Substitutions in a minibinder against a nucleoside phosphorylase domain-containing protein

The binder covered a largely hydrophobic patch of strands on its target, a nucleoside phosphorylase domain-containing protein, along with the neighboring loops and the end of the C-terminal helix. All structures and binding effects described here were computed, and none were measured.

Target sequence: MILCAGRNETFDFAKPIGVGLIESAISLTKLILEEKPAFLFFVGTAGSYGNHQPFDLVYSHSAANIELCFLQNRCYTPLQNIVDVEKVHVSRGTIYPSPIVNSSNYITTDTTFANNMIEKNIELENMEFFSVVSVANHFHIPCSGLFVVTNYCDENAHLDFIHNHAQAKELITLHVEKNMKI

Starting binder, a helical design of 74 residues: MLKRIYELMKELKEEGIEDEEAKDIAVGILFNIIGYAFYKGDKASDEEIKSLIEEAIEDYDDEKIRKILRRFLN

A model of the two together, with the target as the first chain:
């Protein structure tokens, strides 16, 4: 089952699960219970914390939910805030890196936050992938994600997203169609 | 390749592999190949992809499973 956020990020080959951590977790749980998919494949756009440039293609099965207060050593969590897919389902003999994708209900526009995330080996952000990986692990369903970068996480994030979004969607479509035929 | 996950699951089941094991094998090997293809983009050589497929197949201890995978991915 191929997934997307929906709204402006829709694809003919993907089921929308909603934008943000809450809606995507609820909608994905409902889809899993109804359809019992053998795998999940999330597709979408992402913001870069600095090491990836617009239109870079990134494949991942690793997600985080890191808050600003956690980076500042001003809070803690009893929850697992960095998750990976279960290895038995995805990555027997994996030989490629899995960049960590951070998710929150907010879009980062601050380069200081972005630089601190790079220092923690967290490369990208979106609004859903932490929920996707967490729900997939809850149901023991293999999952991964494909991301195309639209913007840096700086003061131009929204403008660059608007300018680059259509081309990023075309790249996602191209690569999914190419790899579905191989 | 994502559609081929269901085809490989079916072929494994036809050879007597249990449903959950057939799913784990089919998704595991094909996601590994797909993940490499996306990681390399257009820069992946056919020989690199073939070598990685063979390495991923060799991670399975069962020769019957390895033969099915080589036949399907050839």
């Amino acid at each position: 089952m191929i997934l997307c956020a929906g709204r402006n990020e829709t694809f003919d080959f993907a089921k929308p699960i909603g934008v943000g951590l809450i809606e995507s977790a609820i909608s994905l749980t409902k889809l899993i219970l109804e359809e019992k998919p053998a795998f999940l494949f999330f597709v979408g756009t992402a913001g870069s914390y600095g090491n990836h440039q617009p239109f870079d293609l990134v494949y991942s099965h690793s997600a985080a939910n890191i808050e600003l207060c956690f980076l500042q050593n001003r809070c803690y969590t009893p929850l697992q805030n960095i998750v990976d897919v279960e290895k038995v389902h995805v990555s027997r003999g994996t030989i490629y890196p899995s960049p960590i994708v951070n998710s929150s209900n907010y879009i980062t526009t601050d380069t200081t936050f972005a630089n601190n995330m790079i220092e923690k080996n967290i490369e990208l952000e979106n609004m859903e992938f932490f929920s996707v990986v967490s729900v997939a692990n809850h149901f023991h369903i293999p999952c991964s994600g494909l991301f195309v970068v639209t913007n840096y996480c700086d003061e131009n994030a929204h403008l660059d997203f608007i300018h680059n979004h259509a081309q990023a969607k075309e790249l996602i479509t191209l690569h999914v169609e190419k790899n579905m035929k191989i | 390749m994502l559609k081929r996950i269901y085809e490989l699951m079916k072929e494994l089941k036809e050879e007597g592999i249990e449903d959950e094991e057939a799913k784990d094998i089919a998704v595991g090997i094909l996601f590994n190949i797909i993940g490499y293809a996306f990681y390399k983009g257009d820069k992946a050589s056919d020989e690199e992809i073939k070598s990685l497929i063979e390495e991923a197949i060799e991670d399975y201890d069962d020769e019957k499973i390895r033969k099915i995978l080589r036949r399907f991915l050839n």

The first mutant changed binder Leu2 to Ile in helix 1, where the leucine lay against target Ile2, Phe39, Phe41 and Met180. Predicted binding was greatly improved, and this became the best design so far. The isoleucine gave up target Phe41, which binder Ile34 picked up, while binder Val27 and Leu30 reached target Ala38 and Phe39, respectively. The beta-branched side chain may have let helix 2 settle better onto the patch.

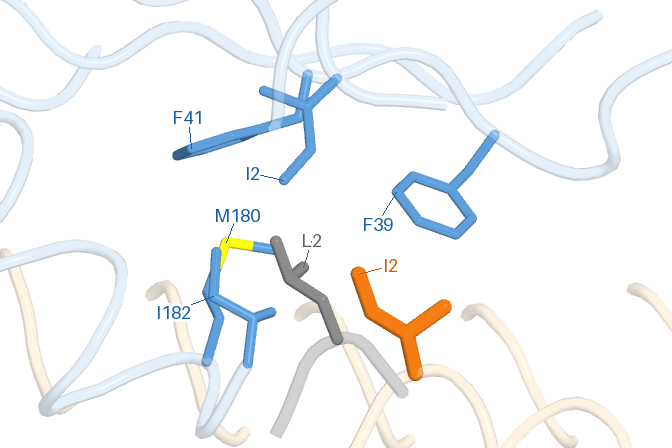
Binder Leu2 to Ile, with the old side chain gray, the new one orange, and target Ile2, Phe39, Phe41 and Met180 blue. In every panel, a dashed line is a polar contact in that particular model; the text counts only contacts that most of the models share.

Next came binder Tyr60 to Ser, at a loop position with no lasting target contact. Predicted affinity was far lower, so tyrosine stayed. The mutant could not be placed reliably on the target. Interface contacts did not explain this, though the ring may have supported the binder's own fold.

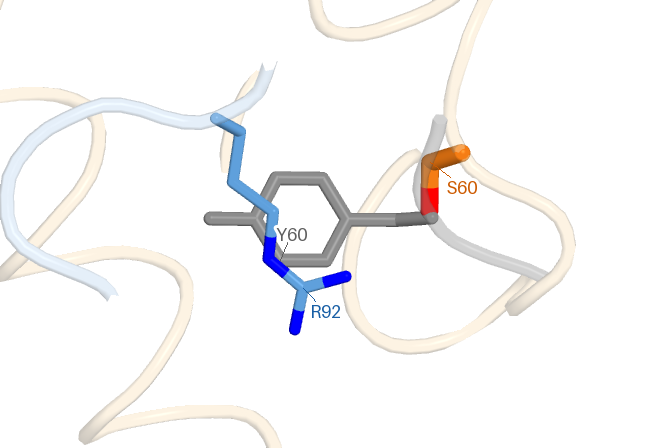
Binder Tyr60 to Ser, overlaid on the earlier pose, with target Arg92.

Binder Phe38 to Leu altered a helix 2 residue nestled among target Phe41, Tyr59, Leu146, His175, Asn179 and Met180. By the model, this mutant was much less likely to bind, and it was dropped. No dependable bound arrangement emerged. Leucine is hydrophobic too, so the site probably needed the size and flat face of the ring.

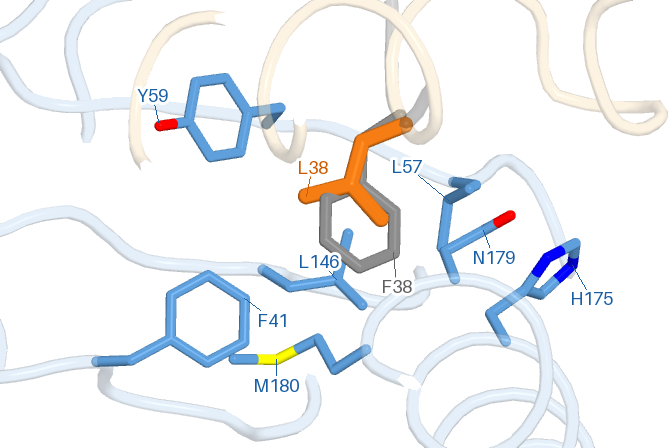
Binder Phe38 to Leu, overlaid on the earlier pose, with target Phe41, Tyr59, Leu146 and His175.

Binder Lys23, which touched target Ala38 from helix 2, was changed to Arg. The substitution was predicted to strengthen binding and was carried forward. Arginine still touched target Ala38, reached Pro142 and hydrogen-bonded to the backbone of His140. Its guanidinium group is a good partner for backbone carbonyls, which plausibly outweighed the nearby positive charge of target Lys87.

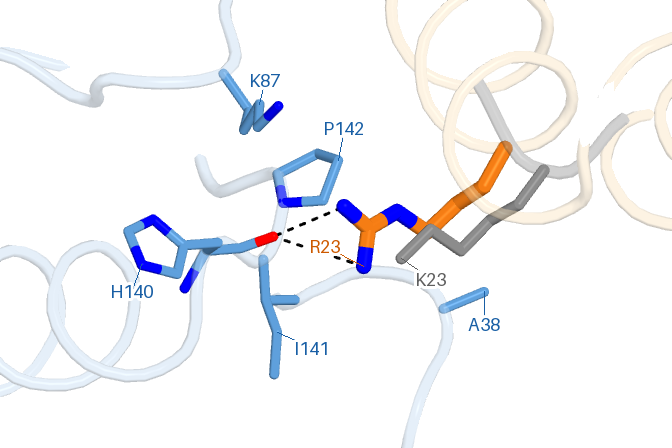
Binder Lys23 to Arg, with target Ala38, Lys87, His140 and Pro142.

A double mutant combined binder Tyr6 to Gln in helix 1 with Asn32 to Ser in helix 2. The tyrosine rested on target Ala38, while the asparagine touched target His89 and had hydrogen bonds with Ser91 and, through backbone, Tyr96. Predicted binding was essentially unchanged, and neither substitution was kept. The glutamine found no regular partner, and the serine only grazed target Val90, Thr94 and Tyr96. The lost contacts may have been worth little, unless the two changes offset each other.

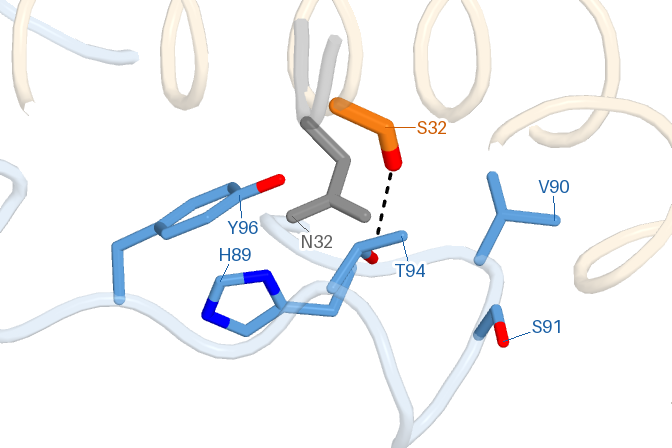
Binder Asn32 to Ser, with target His89, Val90, Ser91, Thr94 and Tyr96.

Binder Asp24 to Ser replaced a helix 2 residue that formed a salt bridge with target Lys87. Predicted affinity was lower, and aspartate was retained. The serine touched target Val88 instead, and binder Glu20 also lost its bridge to target Lys87. A small neutral side chain presumably could not replace the charge pairing.

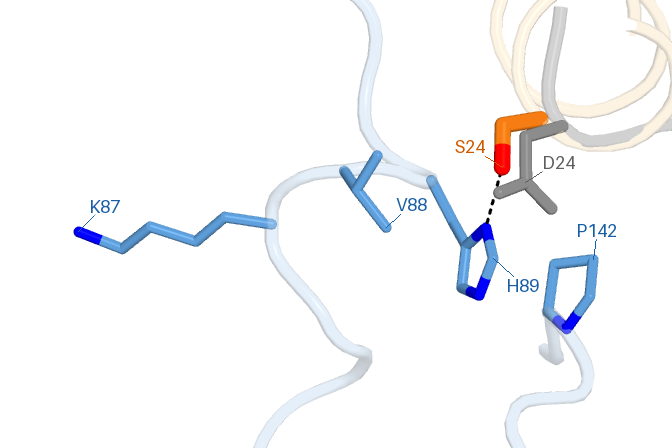
Binder Asp24 to Ser, with target Lys87, Val88, His89 and Pro142.

Binder Ile29 to Val in helix 2 came with Lys43 to Ala in the following loop. Neither original residue contacted the target consistently. The pair was predicted to stabilize the complex, and both joined the best design so far. The valine still had no regular contact, but the alanine met target Lys178 and made a backbone hydrogen bond with Asn179. Removing a positive charge near a target lysine may have helped, although neither substitution was tested alone.

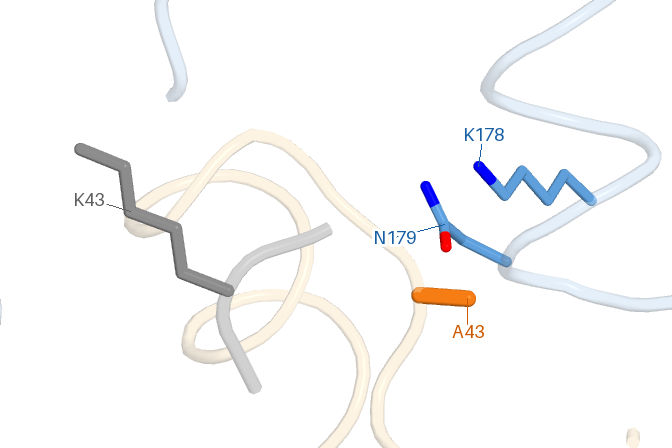
Binder Lys43 to Ala, with the old binder overlaid on the new pose, beside target Lys178 and Asn179.

Binder Ala37 to Asn changed a helix 2 residue that sat against target Asn179. Predicted binding was sharply reduced, so alanine stayed. The asparagine touched the same residue, but the backbone hydrogen bond between binder Ala43 and target Asn179 disappeared. Extra bulk may have disturbed the local fit, and asparagine also suits a helix less well than alanine.

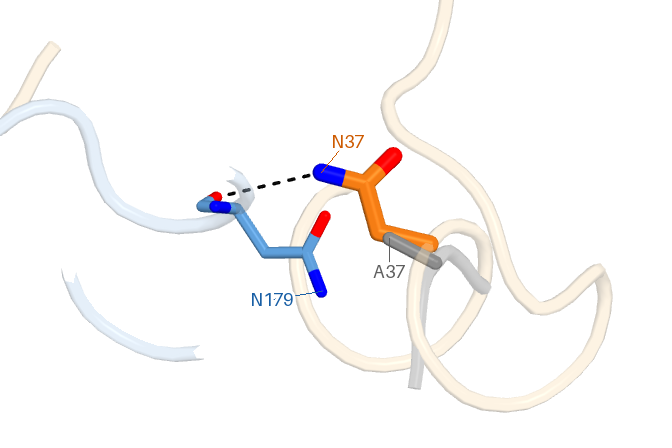
Binder Ala37 to Asn, with target Asn179.

In helix 3, binder Asp46 to Gln was paired with Leu52 to Tyr. The aspartate had only brushed target Lys181, and the leucine target Ser91 and Tyr96. The model made this mutant far less likely to bind, and it was discarded. It had no trustworthy placement from which to read contacts. A bulky tyrosine might have upset the helix packing, but either change could have been responsible.

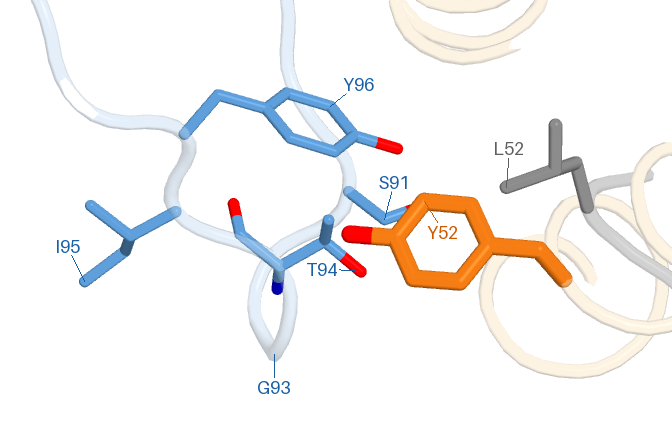
Binder Leu52 to Tyr, overlaid on the earlier pose, with target Ser91, Ile95 and Tyr96.

Another mutant joined binder Gly41 to Val, in the loop, with Asp59 to Glu, in helix 3. The glycine had made glancing contact with target His175, and the aspartate with target Ser91 and Arg92. Together they were predicted to weaken binding severely, and neither was kept. The bound position was uncertain. Valine may have resisted a turn that glycine allowed, though the two effects could not be separated.

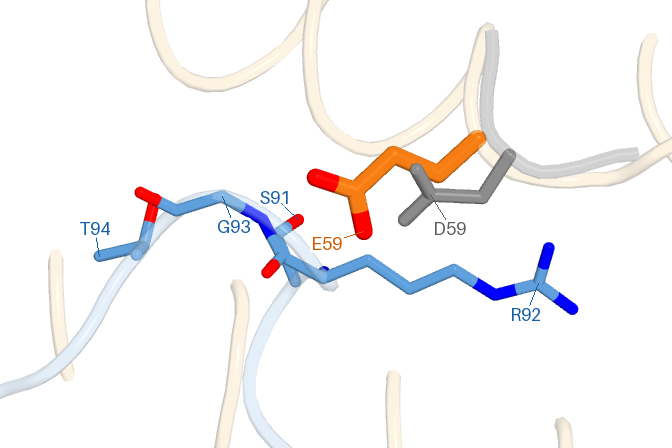
Binder Asp59 to Glu, overlaid on the earlier pose, with target Ser91 and Arg92.

Binder Ala37 to Met revisited the alanine beside target Asn179. Predicted affinity was lower than for the best design so far, which stood. Methionine kept that contact and binder Glu58 gained a backbone hydrogen bond with target Arg92, but binder Ala43 again lost its own with target Asn179. Crowding was again plausible, with methionine's better fit to a helix perhaps making it less costly than asparagine.

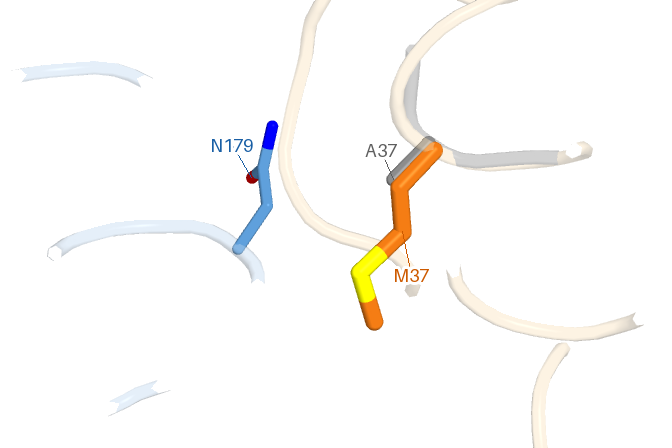
Binder Ala37 to Met, with target Asn179.

Binder Tyr36 to His and Ala37 to Lys changed helix 2 neighbors that touched target Tyr96 and Asn179, respectively. The combination was predicted to destabilize the complex and was set aside. Both contacts survived, and the histidine added a hydrogen bond to target Tyr96. New salt bridges formed elsewhere, yet binder Ala43 lost its hold on target Lys178 and Asn179. This resembled the other replacements of binder Ala37, although the histidine's share was unknown.

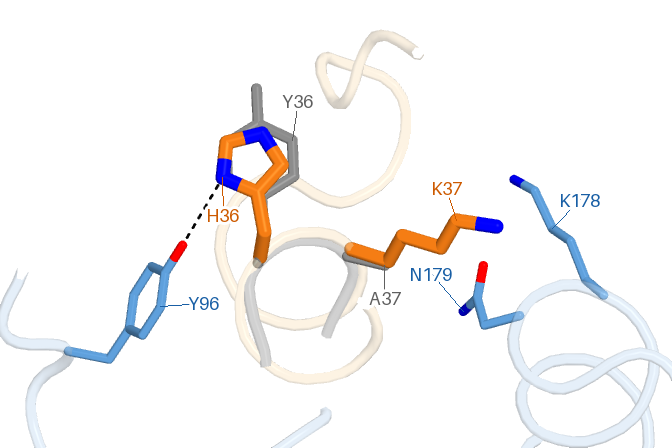
Binder Tyr36 to His and Ala37 to Lys, with target Tyr96, Lys178 and Asn179.

Binder Phe38 to Glu replaced the ring then surrounded by target Phe41, Leu57, Tyr59, Leu146, His175 and Asn179. Predicted binding was greatly reduced, and phenylalanine remained. The glutamate touched only target Tyr59, and nearby binder residues lost contacts too. The mostly nonpolar pocket probably offered little to repay stripping water from a carboxylate.

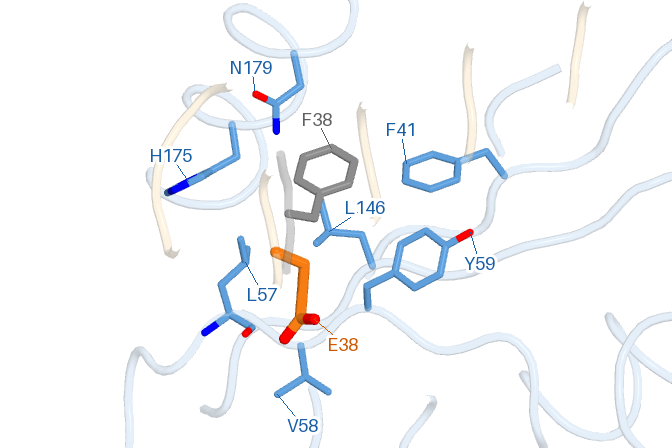
Binder Phe38 to Glu, with target Phe41, Leu57, Tyr59, Leu146 and His175.

Binder Ile34 to Leu was tried with Ala43 to Ser. The isoleucine, in helix 2, lay on target Phe41 and Met180, and the loop alanine engaged target Lys178 and Asn179. Predicted affinity was about the same, so the pair was not adopted. The leucine contacted target Tyr59, Asn179 and Met180, the serine stayed on target Lys178, and binder Asp42 took over the backbone hydrogen bond with target Asn179. Gains and losses seemed to balance.

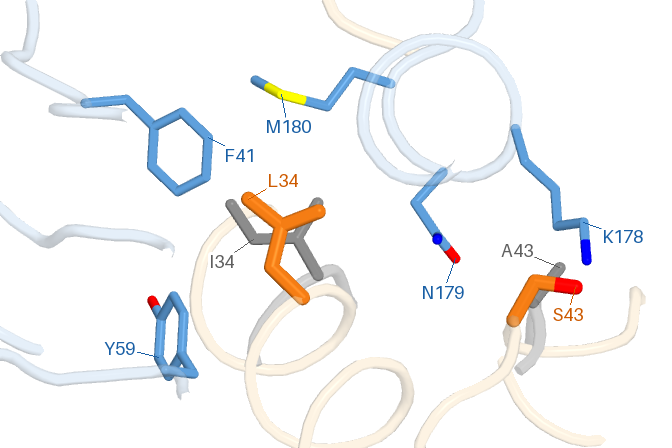
Binder Ile34 to Leu and Ala43 to Ser, with target Phe41, Tyr59, Lys178, Asn179 and Met180.

Binder Arg23 to Asp reversed the charge of a residue that touched target Ala38 and Pro142, bonded to the His140 backbone and lay near Lys87. This was predicted to weaken binding, so arginine stayed. The aspartate reached only target Ala38. Since arginine also did better than lysine, reach and hydrogen bonding likely mattered more here than charge alone.

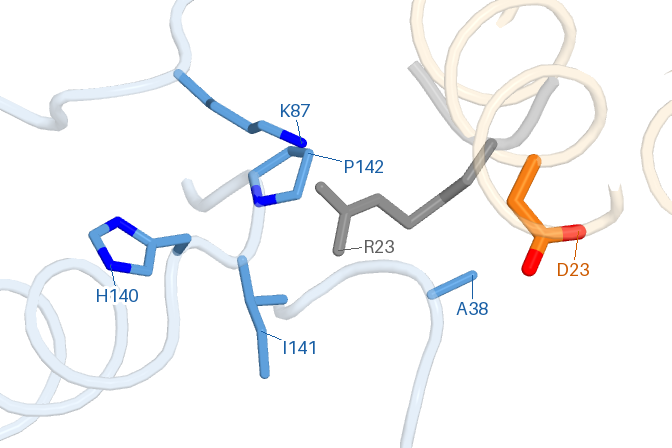
Binder Arg23 to Asp, with target Ala38, Lys87, His140 and Pro142.

Binder Ile5 to Met in helix 1 accompanied Tyr39 to Ile in helix 2. The old isoleucine had no persistent contact, while the tyrosine leaned on target Tyr96 and Pro97. Predicted affinity was higher, and both were kept. The methionine reached target Phe39, the new isoleucine touched target Tyr59 and Tyr96, and binder Asn32 gained a backbone hydrogen bond with target Tyr96. Better hydrophobic packing at either site could have been the cause. Binder Ala43 lost its hydrogen bond with target Asn179 here too, so that loss alone probably did not explain the results at binder Ala37.

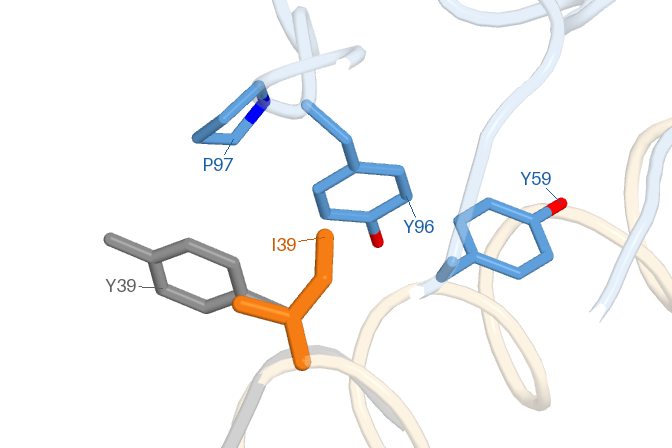
Binder Tyr39 to Ile, with target Tyr59, Tyr96 and Pro97.

That mutant was the best design overall, with predicted binding greatly improved over the start and a confidently modelled interface. It carried Leu2 to Ile, Ile5 to Met, Lys23 to Arg, Ile29 to Val, Tyr39 to Ile and Lys43 to Ala.

Final binder: MIKRMYELMKELKEEGIEDEEARDIAVGVLFNIIGYAFIKGDAASDEEIKSLIEEAIEDYDDEKIRKILRRFLN

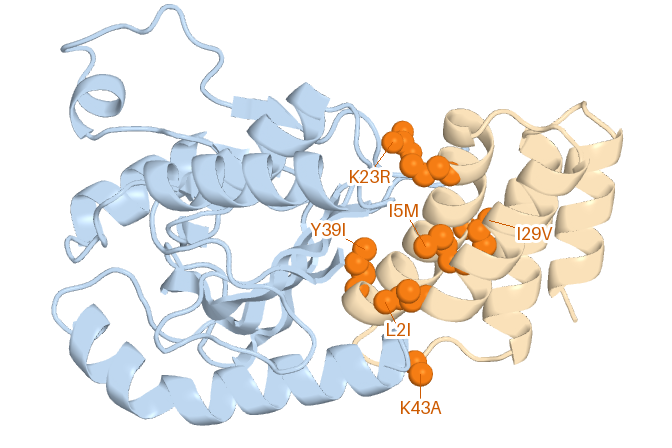
The whole final complex, with the target pale blue, the binder pale orange and side chains that differ from the start as orange spheres.

The predictions favored a hydrophobic face built around helix 2. Binder Phe38 supplied an aromatic ring for the pocket lined by target Phe41, Tyr59 and Leu146, with Ile or Leu apparently acceptable nearby at binder position 34. Binder Ile2, Met5, Val27, Leu30 and Phe31 gathered around target Phe39, and Ile was much preferred to Leu at position 2. At the rim, the model favored binder Arg23 reaching the target His140 backbone, an acidic binder Asp24 facing target Lys87, and a small binder Ala37 against target Asn179. Binder Met5 with Ile39, and Val29 with Ala43, were supported only as pairs.

On the binder, the predictions argued against a smaller or charged residue at 38, larger ones at 37, a short acidic one at 23, and removing the charge at 24. They also favored leaving Tyr60 alone, as well as the pairs Gly41 with Asp59 and Asp46 with Leu52, where substitutions were very costly even though the replaced residues had little target contact at the time.